# Side-chain substitutions in an antibody against a dioxygenase ferredoxin

A leucine flanked by a proline and a histidine lies at the heart of this site on the ferredoxin subunit of bifunctional 3-phenylpropionate/cinnamic acid dioxygenase from Pseudomonadota. The binder is an antibody Fv. All structures and binding changes described here are computed predictions, not experimental observations.

Target sequence: MAASHLVAKTTEIAEDEAKRVTVGDQQIAIFNLDGTFYATDDVCTHAYASLSEGYIEDGCVECPLHAGLFDIKTGKAKGVPVVEDIKTFPVRVEGEDIYVEV

Starting design: VH: EVQLLESGGGLVQPGGSLRLSCAASGFISEDSYMSWVRQAPGKGLEWVSSIFIGPDPTYYADSVKGRFTISRDNSKNTLYLQMNSLRAEDTAVYYCARENYPKKKKPYQTFVWGQGTTVTVSS VL: QAVLTQPASLSASPGASASLTCTLRSGIDVEYYVFYWYQQKPGSPPQYLLRYRSDKLKQQGSGVPSRFSGSKDASANAGILLISGLQSEDEADYYCMIWNYYDLVFGGGTKLTVL

Predicted complex (target, then binder):
Amino acid sequence: MAASHLVAKTTEIAEDEAKRVTVGDQQIAIFNLDGTFYATDDVCTHAYASLSEGYIEDGCVECPLHAGLFDIKTGKAKGVPVVEDIKTFPVRVEGEDIYVEV
Amino acid sequence: EVQLLESGGGLVQPGGSLRLSCAASGFISEDSYMSWVRQAPGKGLEWVSSIFIGPDPTYYADSVKGRFTISRDNSKNTLYLQMNSLRAEDTAVYYCARENYPKKKKPYQTFVWGQGTTVTVSS
Amino acid sequence: QAVLTQPASLSASPGASASLTCTLRSGIDVEYYVFYWYQQKPGSPPQYLLRYRSDKLKQQGSGVPSRFSGSKDASANAGILLISGLQSEDEADYYCMIWNYYDLVFGGGTKLTVL
């Protein structure tokens, strides 16, 4: 059963940026896409690189190490070298508070 | 800012062994991808092996699998390539390379190369 | 068959442009790959030039002149390195590279001669 966790303020994450947060032993990347917030696993499925450190284009994030590309909203792998989708998590924003269900 | 210096090359007979070293002049952060890439005389670049610093998974080209072992000593900032059962086709300059990604930096700093060390496998 | 194919040589005049191709094997789509480019002068290790996935996902190596740029030619299924305003110091071997899962895959290299 997923629980809701306060992880960040909306003011901490600018548009087209991301922040790594930790919930228990889970590393999660929080993305701001045009004022809407999304969450994925922070660790790239292809390599151990941090997706919160990757470049963002057109709703996708590029893994910094091997340049794998993931759709941030859906977690879908968008090309080689990655073939495995990344896990996503529901996000809820109340006021300036960002919650993630893990 | 990180400089890489390879050593341990030399002349060896087929079937012999060599251990290459790659010393880093600066701190090697976790999340660095370290590789050995070789170049036979008059030929192009060929990937040999890689290690991802931190959890240390290793990867090998098919041509060297079972004969070469990549490893590191984090306390000495040194990457190694143990080469066993050497063959004439292993003759090459061996380069050490590091892919490093700085947070939010541009231009993107990737693939720092060493100067290379020469391995000659000949009777 | 080789995953990446580069012409063995190319010549161009000072001040002109050179377009270096790196063609993916049939059945592999250029759209999904990031092309990395390296320059190597005789007696020296390779040096990173740039990488290119798209106009929004590209990076220039530190100190690499803006006259070096990357692109893709979808009809040729190829990554492209464009060098404009050619100078004599651009005479070198040029390699493309891609990630294929955990493997680095290099093209065979192109020797660029500046006449």
């Amino acid at each position: 059963m997923a629980a809701s966790h306060l992880v960040a303020k909306t003011t901490e994450i600018a548009e087209d940026e991301a922040k790594r947060v930790t919930v228990g032993d889970q590393q999660i990347a929080i993305f701001n896409l045009d004022g809407t917030f999304y969450a994925t696993d922070d660790v790239c499925t292809h390599a151990y690189a941090s997706l919160s450190e990757g470049y963002i284009e057109d709703g996708c994030v590029e893994c910094p190490l091997h340049a794998g590309l993931f759709d941030i909203k859906t977690g879908k792998a968008k090309g080689v070298p990655v073939v495995e989708d990344i896990k996503t998590f529901p996000v809820r924003v109340e006021g300036e508070d960002i919650y993630v269900e893990v | 800012e990180v400089q890489l210096l390879e050593s341990g090359g030399g002349l060896v007979q087929p079937g012999g062994s060599l251990r290459l070293s790659c010393a880093a002049s600066g701190f090697i952060s976790e999340d660095s991808y370290m590789s050995w890439v070789r170049q036979a005389p008059g030929k192009g670049l060929e990937w040999v092996s890689s290690i991802f610093i931190g959890p240390d998974p290793t990867y090998y080209a098919d041509s060297v699998k079972g004969r070469f072992t990549i490893s590191r000593d984090n306390s000495k900032n040194t990457l190694y390539l143990q080469m066993n059962s050497l063959r004439a086709e292993d003759t090459a300059v061996y380069y050490c390379a590091r892919e490093n990604y700085p947070k939010k930096k541009k231009p993107y700093q990737t693939f720092v190369w060493g100067q290379g060390t020469t391995v000659t496998v000949s009777s | 068959q080789a995953v990446l194919t580069q012409p063995a040589s190319l010549s161009a005049s000072p001040g002109a442009s050179a377009s270096l191709t790196c063609t993916l094997r049939s059945g592999i789509d250029v759209e999904y790959y990031v092309f990395y480019w390296y320059q190597q002068k005789p007696g020296s290790p390779p040096q990173y030039l740039l990488r290119y996935r798209s106009d929004k996902l590209k990076q220039q190596g530190s100190g690499v002149p803006s006259r070096f740029s990357g692109s893709k030619d979808a009809s040729a299924n190829a990554g492209i390195l464009l060098i404009s305003g050619l100078q004599s110091e651009d005479e070198a071997d040029y390699y493309c590279m891609i990630w294929n899962y955990y493997d680095l895959v290099f093209g065979g290299g192109t020797k660029l001669t500046v006449l």

Antibody residues are marked HC (heavy chain) or LC (light chain) and numbered sequentially along each chain. At the start, the HC covers target Y48 and L65, while the LC reaches target H66, A67 and V80 and pairs two arginines with target E62. Each design is compared with the best so far, called the working design.

## HC P57I and LC Y101G

HC P57I with LC Y101G leaves predicted affinity about the same. In CDR-H2, isoleucine rests against target Y48 as proline does. In CDR-L3, the hydrogen bonds from LC positions 101 and 102 to target H46 both disappear, at no evident net cost. The starting design stays in place.

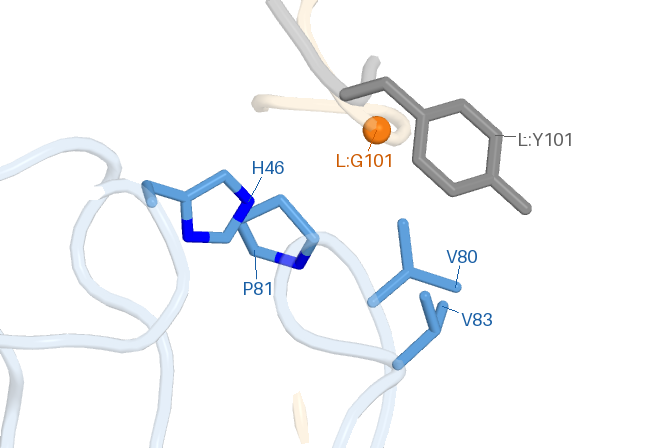
LC Y101G, with the old side chain in gray, the new residue in orange, and target H46, V80, P81 and V83 in blue. In every panel, a dashed line is a polar contact in that particular model; the discussion ignores those that don't recur across predictions.

## HC Y101A

Computed binding goes up with HC Y101A. The CDR-H3 tyrosine touches target P64 and hydrogen-bonds to the backbone of target S50, whereas alanine sits against target L65. LC Y32 also gains a backbone hydrogen bond with target V80, suggesting that the smaller residue lets the Fv settle differently. This becomes the working design.

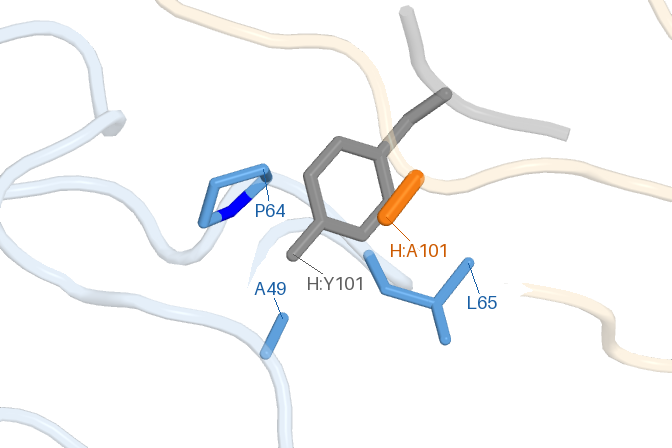
HC Y101A near target A49, P64 and L65, with the old binder laid onto the new pose.

## HC F52G and LC V34I

Together, HC F52G and LC V34I are predicted to weaken binding. Glycine gives up the CDR-H2 ring's contacts with target A47, Y48 and L65, while the CDR-L1 isoleucine keeps valine's contact with target A67. Lost packing may outweigh the contacts gained elsewhere, but neither substitution is tested alone. Both are dropped.

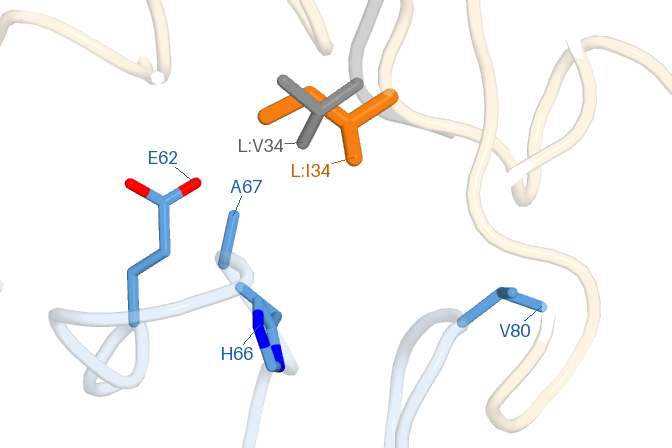
LC V34I beside target E62, H66, A67 and V80.

## HC F52E

Predicted affinity holds roughly level with HC F52E. Glutamate leaves target A47 and Y48 but still touches target L65 and adds a hydrogen bond to target H66. Polar contact may offset the lost aromatic packing, although neighbouring contacts shift too. The working design is unchanged.

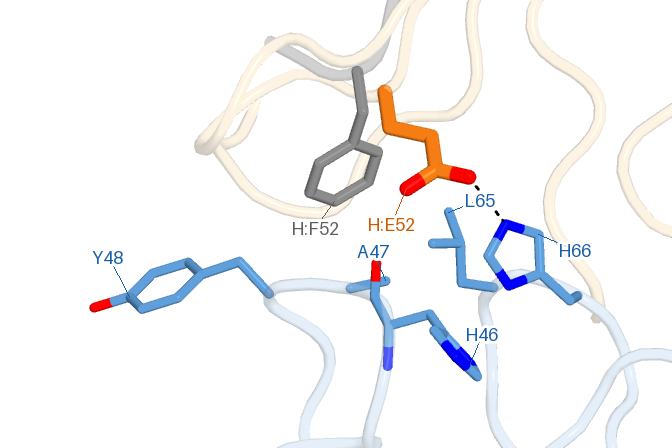
HC F52E among target H46, A47, Y48, L65 and H66.

## LC Y36F and LC W99H

With LC Y36F and LC W99H, computed binding goes down. Removing the hydroxyl at LC position 36 ends its faint contact with target H66 and A67. In CDR-L3, histidine keeps tryptophan's contact with target H66 but no longer reaches target P81, and LC Y32 loses its bond to target V80. Either smaller side chain could be responsible, and neither is kept.

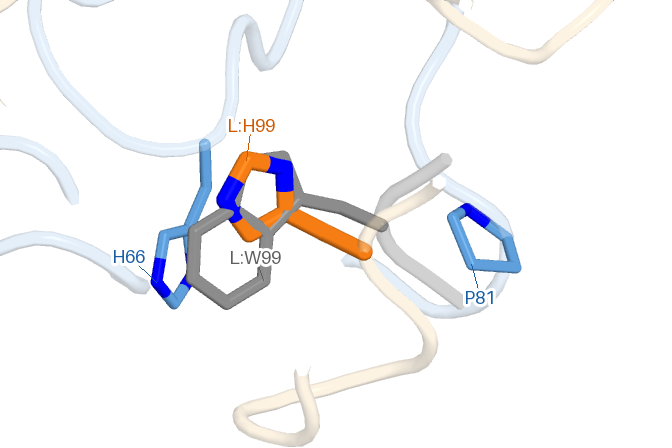
LC W99H next to target H66 and P81.

## LC Y32R and LC R53Y

Predicted affinity is far lower with LC Y32R and LC R53Y. Beforehand, LC Y32 lies against target G79 and bonds to target V80 through its backbone. LC R53, in CDR-L2, forms a salt bridge with target E62, hydrogen-bonds to the backbone of target A67 and touches target L69. The variant cannot be placed reliably on the target, so its contacts are unknown, and it is set aside.

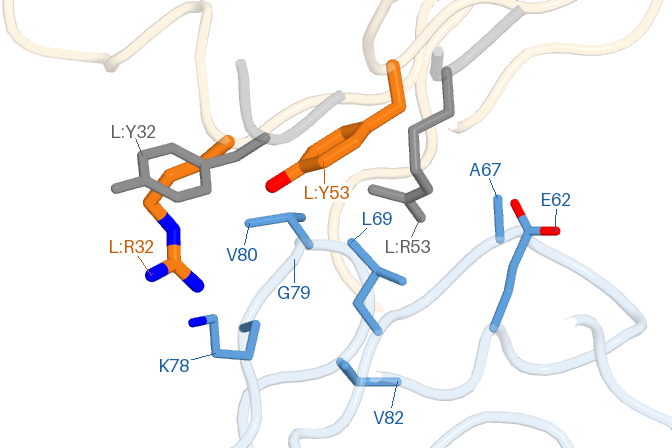
LC R53Y and LC Y32R with target E62, A67, L69, G79 and V80.

## HC E99Q

HC E99Q makes little difference to computed binding. This CDR-H3 glutamate rests on target L65, which glutamine only grazes. The negative charge therefore seems dispensable, but the substitution is not carried forward.

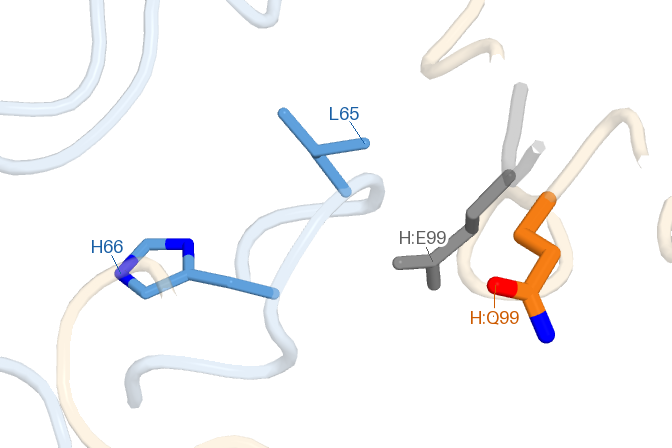
HC E99Q near target L65 and H66.

## HC F52L and HC E99V

Combining HC F52L with HC E99V leaves predicted affinity essentially unchanged. Leucine preserves the contacts with target A47, Y48 and L65, so an aromatic ring appears unnecessary there. Valine, like glutamine, only brushes target L65. The working design stands.

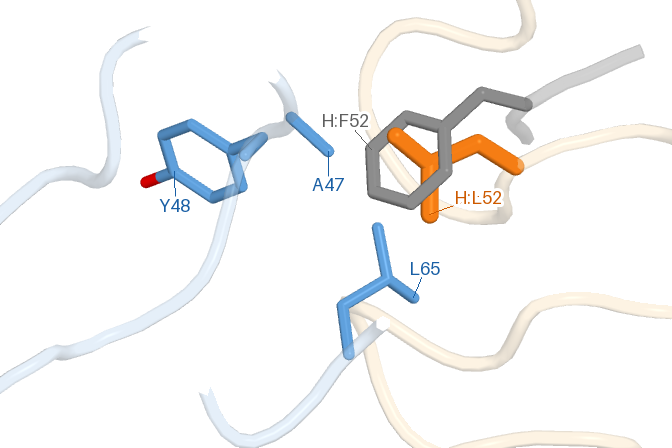
HC F52L beside target A47, Y48 and L65.

## HC N100E

HC N100E is predicted to weaken binding. Both asparagine and glutamate make only marginal contact with target L65 from CDR-H3, so the contacts do not explain the result. Extra negative charge facing an acidic target is one possible cause. Asparagine stays.

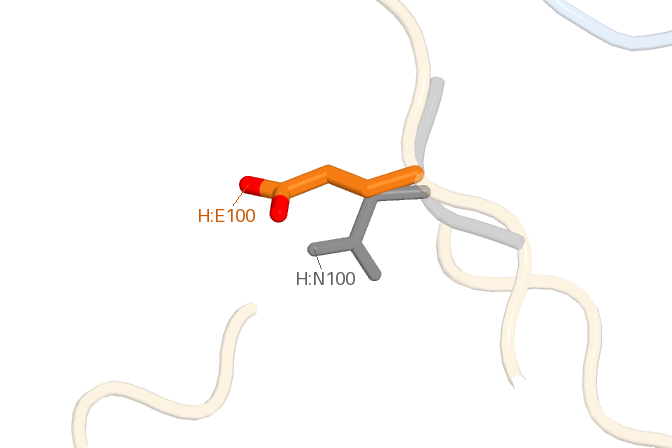
HC N100E, with no target residue close enough to be drawn.

## HC K104N

Predicted affinity is lower after HC K104N. The CDR-H3 lysine lies along target E53 and hydrogen-bonds to it through the main chain. Asparagine retains only part of that bonding and loses the packing, which suggests that a long side chain, a positive charge or both help here. The substitution is discarded.

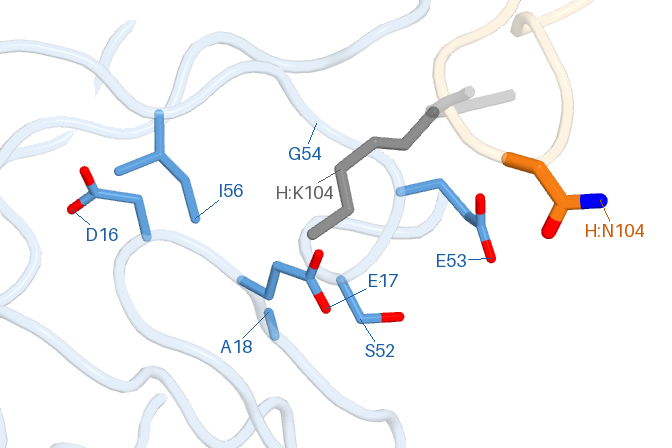
HC K104N near target E17, S52, E53 and G54.

## LC R53N

Computed binding goes down sharply with LC R53N, and no dependable bound structure emerges. Short and neutral, asparagine cannot reproduce arginine's salt bridge to target E62 and is unlikely to span target A67 and L69. Losing this arginine could thus also account for the earlier result with LC Y32R and LC R53Y. Arginine is retained.

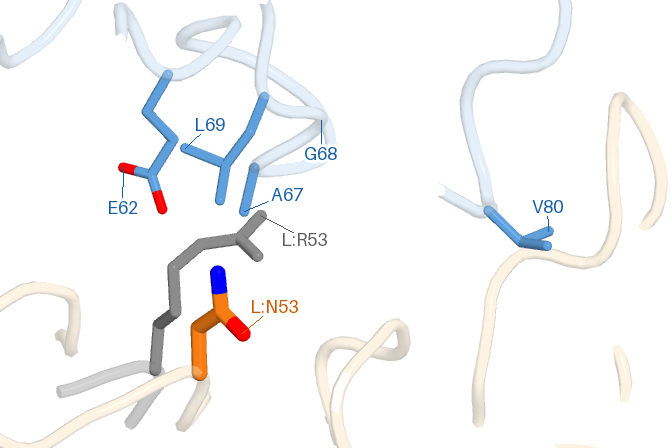
LC R53N with target E62, A67, G68, L69 and V80.

## LC R51H

LC R51H lowers predicted affinity. This framework arginine supplies the other salt bridge to target E62, while histidine makes no lasting contact with the target. The carboxylate appears to benefit from both arginines, and LC R51 remains.

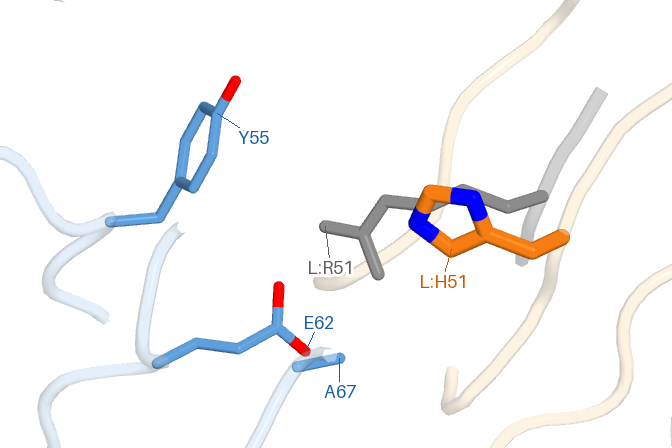
LC R51H near target Y55, E62 and A67.

## LC Y36G

With LC Y36G, computed binding goes down. The tyrosine only skims target H66 and A67, and glycine loses even that. So slight a contact hardly explains the outcome, but the ring may support neighbouring antibody loops. The working design keeps it.

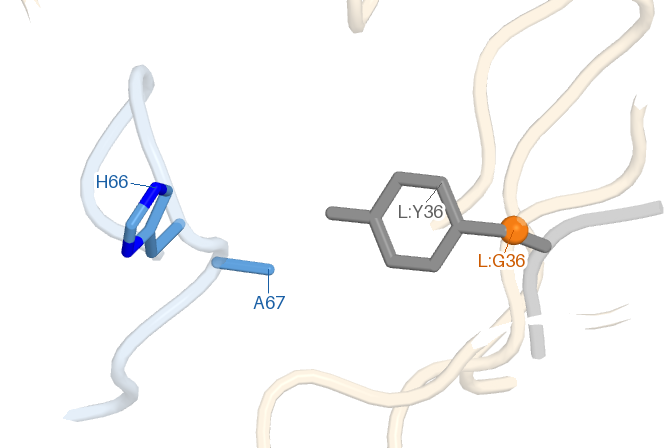
LC Y36G beside target H66 and A67.

## HC F52E and HC K104R

HC F52E and HC K104R together are predicted to strengthen binding. Glutamate touches target H46 and L65 and hydrogen-bonds to the histidine. Arginine keeps the backbone pairing with target E53 and adds a salt bridge to target E17, hydrogen bonds to the backbone of target S52 and G54, and contact with target Y55.

Its broad guanidinium group can serve several acceptors at once. Since HC F52E alone changes little, arginine is the likelier source of the gain, though the two may cooperate. Both enter the working design.

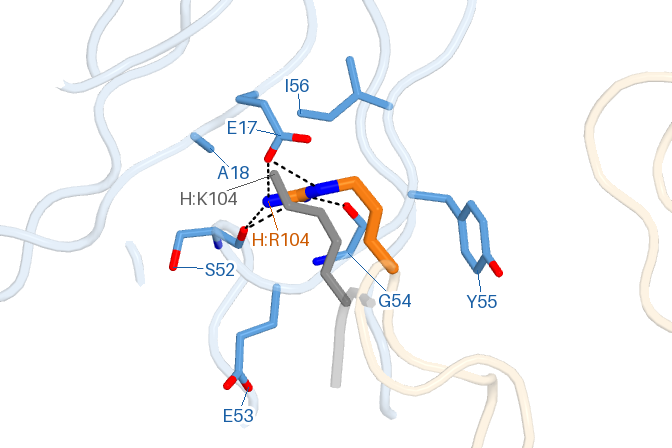
HC K104R among target E17, S52, E53, G54 and Y55.

## LC L57I and LC Y101G

Predicted affinity is much higher with LC L57I and LC Y101G. In CDR-L2, isoleucine meets target Y55 and E57 just as leucine does. LC Y101 by now rests on target V83, whereas glycine only grazes target H66 and V83. Elsewhere, HC K106 gains a salt bridge to target E53, and LC Y32 and LC Y33 reach target K78 and G79, respectively, while backbone bonds to target L65 and V80 are lost.

The local contacts do not explain so large a gain, which may reflect a wider shift in fit. LC Y101G also belongs to the earlier neutral pair, and neither substitution can be credited alone. Both are kept.

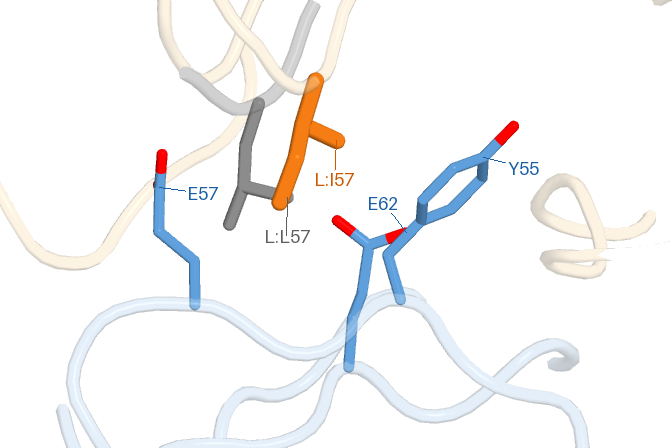
LC L57I beside target Y55, E57 and E62.

## The final design and what the target favors

The best design carries HC F52E, HC Y101A, HC K104R, LC L57I and LC Y101G. Its predicted affinity is far higher than that of the starting design, and its interface is modelled with confidence.

Final design: VH: EVQLLESGGGLVQPGGSLRLSCAASGFISEDSYMSWVRQAPGKGLEWVSSIEIGPDPTYYADSVKGRFTISRDNSKNTLYLQMNSLRAEDTAVYYCARENAPKRKKPYQTFVWGQGTTVTVSS VL: QAVLTQPASLSASPGASASLTCTLRSGIDVEYYVFYWYQQKPGSPPQYLLRYRSDKIKQQGSGVPSRFSGSKDASANAGILLISGLQSEDEADYYCMIWNGYDLVFGGGTKLTVL

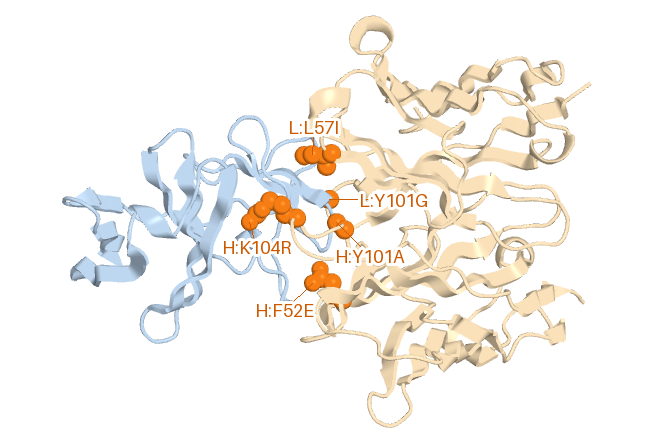
The whole final complex, with the target in pale blue, the binder in pale orange and side chains that differ from the start as orange spheres.

The predictions favor long, positively charged side chains opposite the target's glutamates. LC R53 and LC R51 engage target E62, with LC R53 the most sensitive position tested singly. In CDR-H3, HC R104 links target E17 to the backbone of target S52 through G54, while the neighbouring lysines pair with target E17 and E53.

Around target P64 through A67, the predictions favor alanine over tyrosine at HC position 101 and support keeping LC Y36 and, less certainly, LC W99. HC position 52 accepts phenylalanine, leucine or glutamate, all of which reach target L65, and HC position 99 appears not to need a charge. LC I57 and LC G101 are supported only as a pair.

For higher predicted affinity, avoid replacing either arginine at target E62, shortening HC position 104 to asparagine, placing glutamate at HC position 100, or reducing LC position 36, and possibly HC position 52, to glycine.